Editing a minibinder against an Aspergillus DUF924 protein

A phenylalanine, set in a helix between a lysine and a glutamine, is the landmark of this mostly helical site. It belongs to the target, a DUF924 domain-containing protein from Aspergillus, shown here as what may be a single domain. Nothing below is measured: the structures and all effects on binding are computer predictions.

Target sequence: MSNEPKVDLAKFLNPSVPNRVYNFWFQHVENDQNLTLPTQEVFKPWFTKNAGFDLECATQFKPILAAIHQARPELQTQKQVEAQAQQILELVNPGSALDWLGLIILLDQLPRNCYRGEEAALVFSFFDPISRVIALRAFEKKIEYNPEVRYRLALRHWFYLPLMHSENLSHQELMLEKYCEMDGDVHRLLDEQLTDGLGEKELADREILVSNRKAAEAISALNLKFQKEHYDIIAQFGRYPYRNKVLGRITTPDEEKFLQEANISFG

Starting binder, 75 residues: DDDERREERREVWPLLLGFFLFMLRYFRFDFGDDDDDPRALRAWRRRMLKRVQEVFREVMGDDDDDDDDDFEFEL

That phenylalanine is the target's F226. Every edit is made in the binder and judged against the working design, the best one so far.

1. Q: The starting binder has no reliable placement on the target, so none of its residues has known contacts. What follows from L16R in its first helix, together with R39P and K50I in its second?
A: The design ranks lower and is dropped. Its placement remains uncertain, so contacts offer no explanation and no single edit can be blamed.

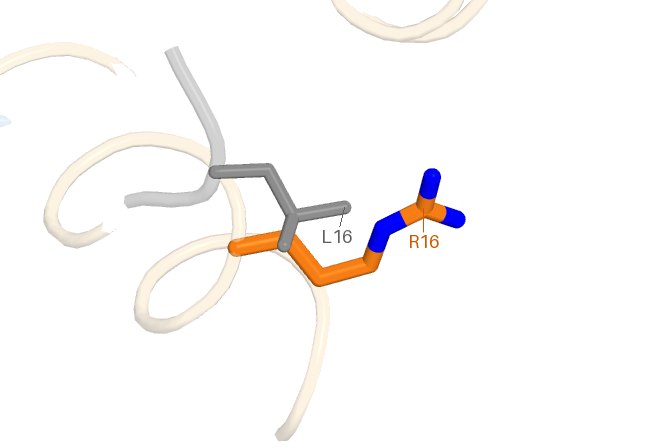
L16R, with the old binder overlaid on the new pose and no target residue near enough to draw; close-ups show old side chains in gray, new ones in orange and target residues in blue. Only one of the repeated predictions is pictured each time, with dashes for its possible hydrogen bonds; some don't hold up in repeat predictions, and the text doesn't count them.

2. Q: How does L16E fare alone, putting an acid in place of that same leucine, whose partners are unknown?
A: It is expected to give a weaker binder, and the start remains the working design. Position 16 may prefer a nonpolar side chain, but with the pose still unresolved this is a guess.

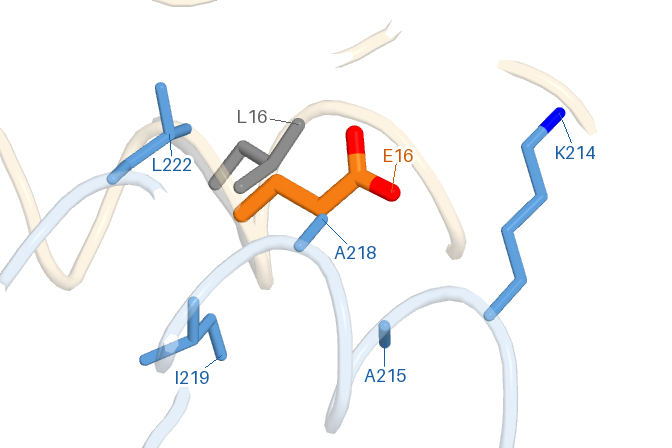
L16E with target residues K214, A215, A218, I219 and L222.

3. Q: Binder M23, in the first helix, also has no established partners. What does M23W do?
A: It is predicted to stabilize the complex and is carried forward. A definite pose appears, with W23 against the target's M164, Y179, N223, F226, Q227 and H230 and hydrogen-bonded to N223. The broad, rigid ring probably anchors the helix as a flexible methionine could not.

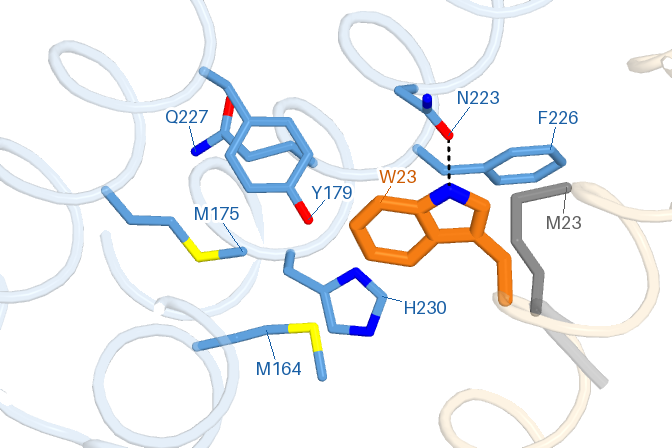
M23W among target residues including M164, N223, F226, Q227 and H230.

4. Q: Binder W23 occupies that pocket, F27 lies against the target's F226 and H230, and A43 in the second helix grazes the target's S265. What happens with W23T, F27E and A43V?
A: The design ranks far lower and is discarded, and the pose becomes uncertain again. Removing two aromatic rings is the likely cause, though the three edits cannot be separated here.

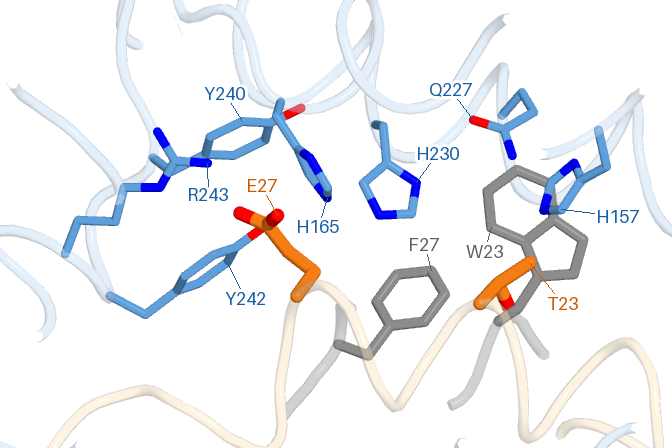
W23T and F27E with target residues including Q227, H230, Y242 and R243.

5. Q: Binder W23 reaches from the target's M164 and Y179 to H230 and hydrogen-bonds to N223. How does W23F compare?
A: It is predicted to destabilize the complex, so tryptophan stays. F23 still meets the target's N223, F226 and Q227, but loses M164, Y179, H230 and the hydrogen bond, while binder F19 leaves the target's H157. The pocket seems to reward tryptophan's size, and perhaps its ring NH.

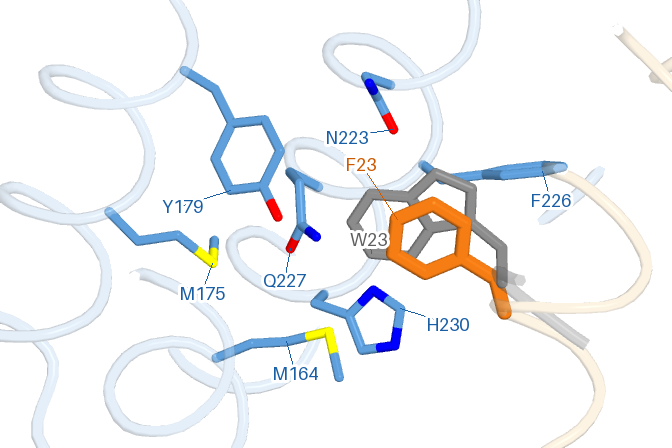
W23F with target residues including M164, Y179, N223, F226 and H230.

6. Q: Binder A43 only brushes the target's S265. What is the effect of A43D?
A: The ranking is essentially unchanged, and the edit is not kept. D43 finds no lasting partner on the target, which suggests that this position lies outside the working interface.

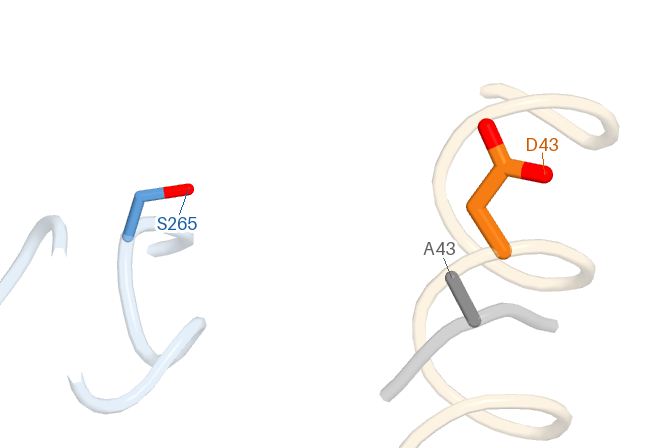
A43D beside target residue S265.

7. Q: Binder F29, late in the first helix, makes only faint contact with the target's R112. What comes of adding a hydroxyl through F29Y?
A: The result is expected to be a stronger binder and becomes the working design. Y29 settles against the target's R112, R116, A120, V123 and F124 and hydrogen-bonds to the backbone of Y115. That bond plausibly holds the ring in place, outweighing contacts lost by binder L15 (target L37 and A215) and F20 (target F226).

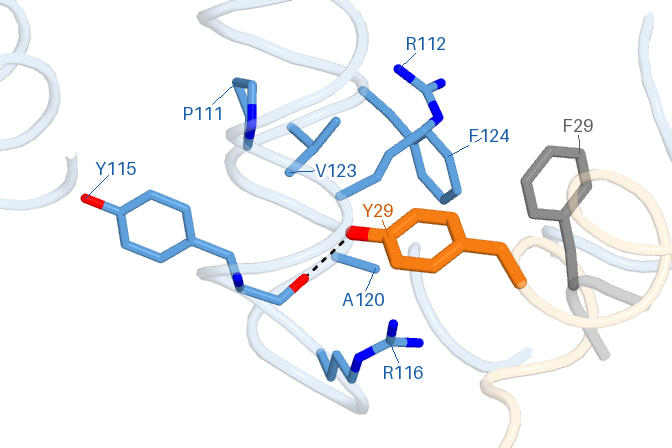
F29Y with target residues including R112, Y115, R116, V123 and F124.

8. Q: In the second helix, binder V52 rests on the target's L222 and F226. How does V52A turn out?
A: It ranks about level and is not adopted. A52 has no consistent target contact, and binder M48 and V55 lose contacts too. Meanwhile binder L15 regains the target's L37 and A215, and P14 forms a backbone hydrogen bond with the target's Q40, so gains on the first helix may offset the losses.

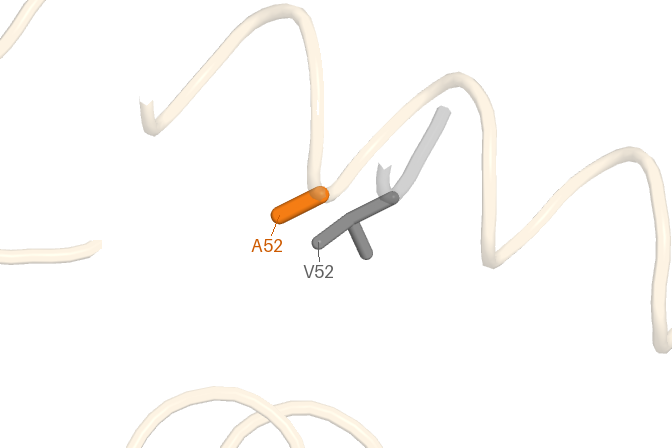
V52A, with the old binder overlaid on the new pose and no target residue near enough to draw.

9. Q: Binder F27 now leans on the target's Y242. What does F27Q bring?
A: It is predicted to destabilize the complex greatly, and is rejected. The binder can no longer be placed with confidence. With this edit isolated, the ring appears to matter more than its modest contact suggests, in keeping with design 4, which also made position 27 polar.

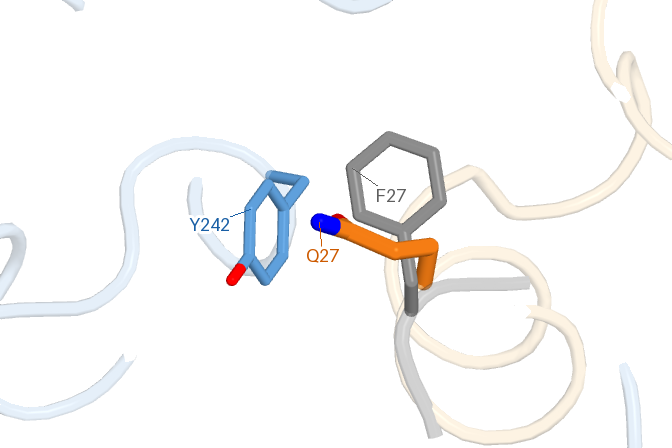
F27Q beside target residue Y242.

10. Q: Binder M48, in the second helix, touches the target's F226. Where does M48L rank?
A: It ranks lower, so methionine remains. L48 keeps the target's F226 and adds F266, so the contacts do not account for the drop. A branched side chain may simply fit less comfortably.

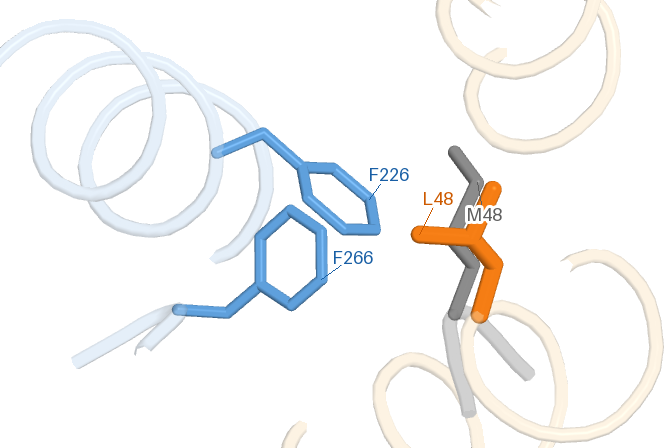
M48L with target residues F226 and F266.

11. Q: Binder W23 fills its pocket, and Y29 bonds to the target's Y115 backbone. Between them, binder Y26 hydrogen-bonds to the target's Q109 and contacts R112, L161, M164 and H165. What results from W23R, Y26H and Y29F?
A: This design is expected to be a much weaker binder and is set aside. R23 keeps only the target's N223 and F226, H26 touches M164 and bonds to H165 instead of Q109, and F29 retains its neighbours without the backbone bond. Designs 5 and 7 suggest that positions 23 and 29 both contribute, while the share of Y26H is unknown.

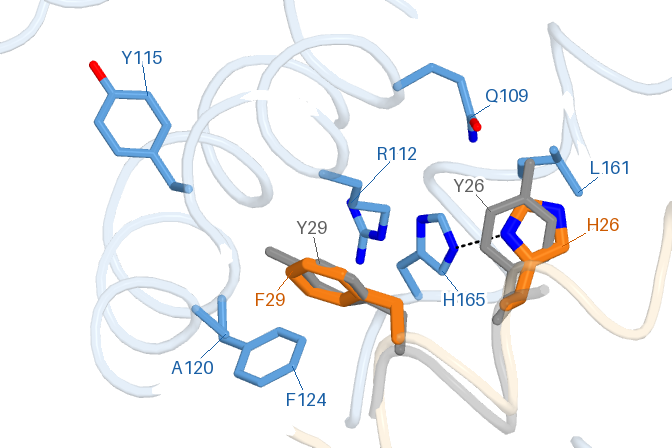
Y29F and Y26H with target residues including Q109, R112, Y115, L161 and H165.

12. Q: Binder D30 lies against the target's F124 and Y242 and forms a salt bridge with R243. What does D30S change?
A: The design ranks lower, and aspartate is retained. S30 touches only the target's Y242, and binder Y26, F27 and Y29 each lose a contact. Losing the charge pair probably loosens this end of the helix.

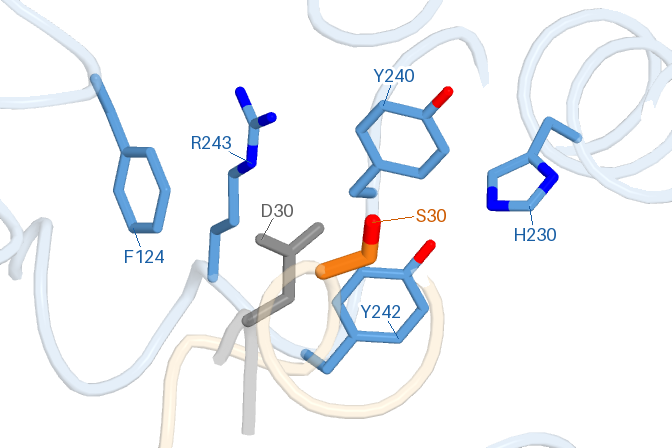
D30S with target residues including F124, Y242 and R243.

13. Q: Binder R28 just skims the target's F47 and K49. How is R28F received?
A: It is predicted to destabilize the complex and goes no further. F28 makes no persistent contact with the target. The contacts leave the cause unclear, though an oily ring without a partner may be a poor trade for arginine.

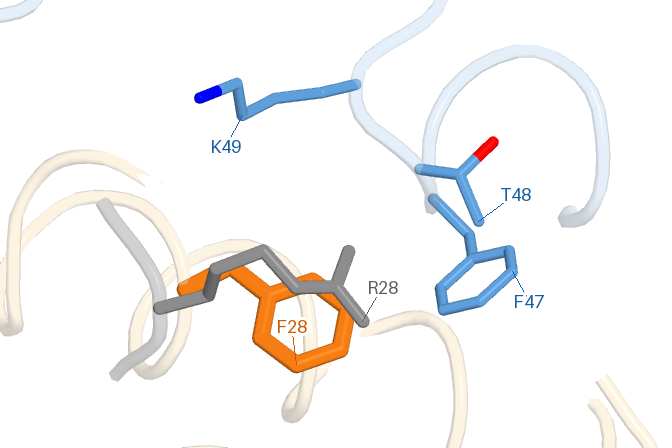
R28F near target residues F47, T48 and K49.

14. Q: Binder Y26 bonds to the target's Q109 and sits among R112, L161, M164 and H165. What happens with Y26E?
A: The predicted stability hardly moves, and the working design keeps tyrosine. E26 hydrogen-bonds to the target's Q109 and H165 and still touches L161 and M164, while binder L15 and L21 gain contacts and F22 loses one. Polar bonding may compensate for the missing ring.

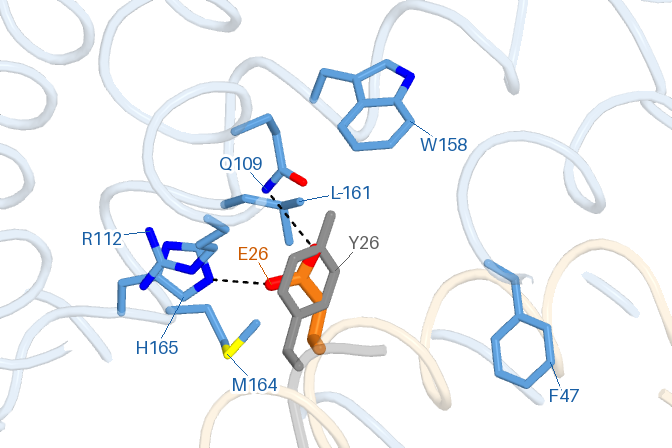
Y26E with target residues including Q109, R112, L161, M164 and H165.

15. Q: In the first helix, binder P14 grazes the target's Q40 and L21 touches the target's F47. In the second, R51 lies along the target's K225 and F226 and forms a salt bridge with E229. What do P14E, L21V and R51H do together?
A: The design ranks far higher and all three edits are kept. E14 makes a backbone hydrogen bond to the target's Q40, V21 keeps F47, and H51 stays on K225 and F226 while hydrogen-bonding to E229. Binder L15 gains the target's I219, and F19 shifts from P38 and H157 toward L222 and F226. Removing proline may regularize the helix, and histidine may sit better than arginine beside a lysine, but neither idea is tested separately.

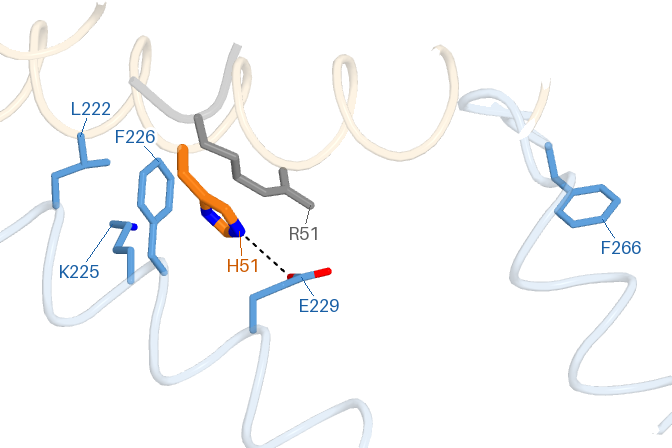
R51H with target residues including K225, F226 and E229.

Design 15 is the best overall. It carries P14E, L21V, M23W, F29Y and R51H, has a confidently modelled interface, and is expected to be a much stronger binder than the start.

Final sequence: DDDERREERREVWELLLGFFVFWLRYFRYDFGDDDDDPRALRAWRRRMLKHVQEVFREVMGDDDDDDDDDFEFEL

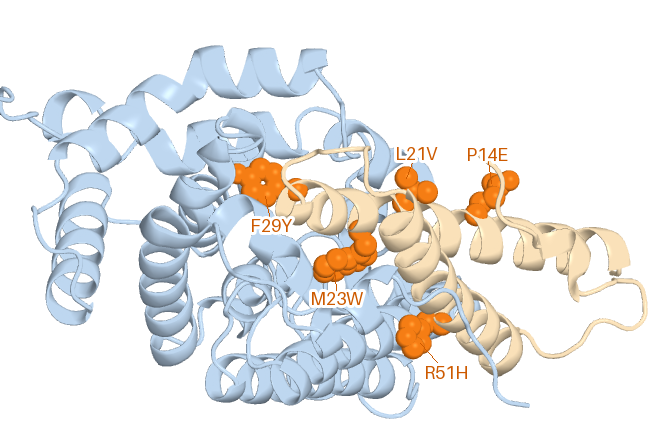
The whole final complex, with the target pale blue, the binder pale orange and side chains that differ from the start as orange spheres.

For this target, the predictions favor an aromatic-rich first helix with well-placed polar groups. Binder position 23 does best as tryptophan, finally seated among the target's L161, M164, F226, Q227 and H230. Position 27 favors phenylalanine against the target's Y242, position 29 a tyrosine that reaches the Y115 backbone, and position 30 an acid facing R243. Position 26 accepts tyrosine or glutamate, both bonding to the target's Q109. Binder L15, L16, F19 and F22 add nonpolar contact in the final model, although the last two and L15 are never edited.

On the second helix, the predictions prefer methionine to leucine at 48, beside the target's F226, and support H51 only in company with E14 and V21. Positions 43 and 52 tolerate the single edits tried. They argue against shrinking W23, making position 27 polar, removing the Y29 hydroxyl or the D30 charge, and putting phenylalanine at 28. With less certainty, they also disfavor a charge at 16.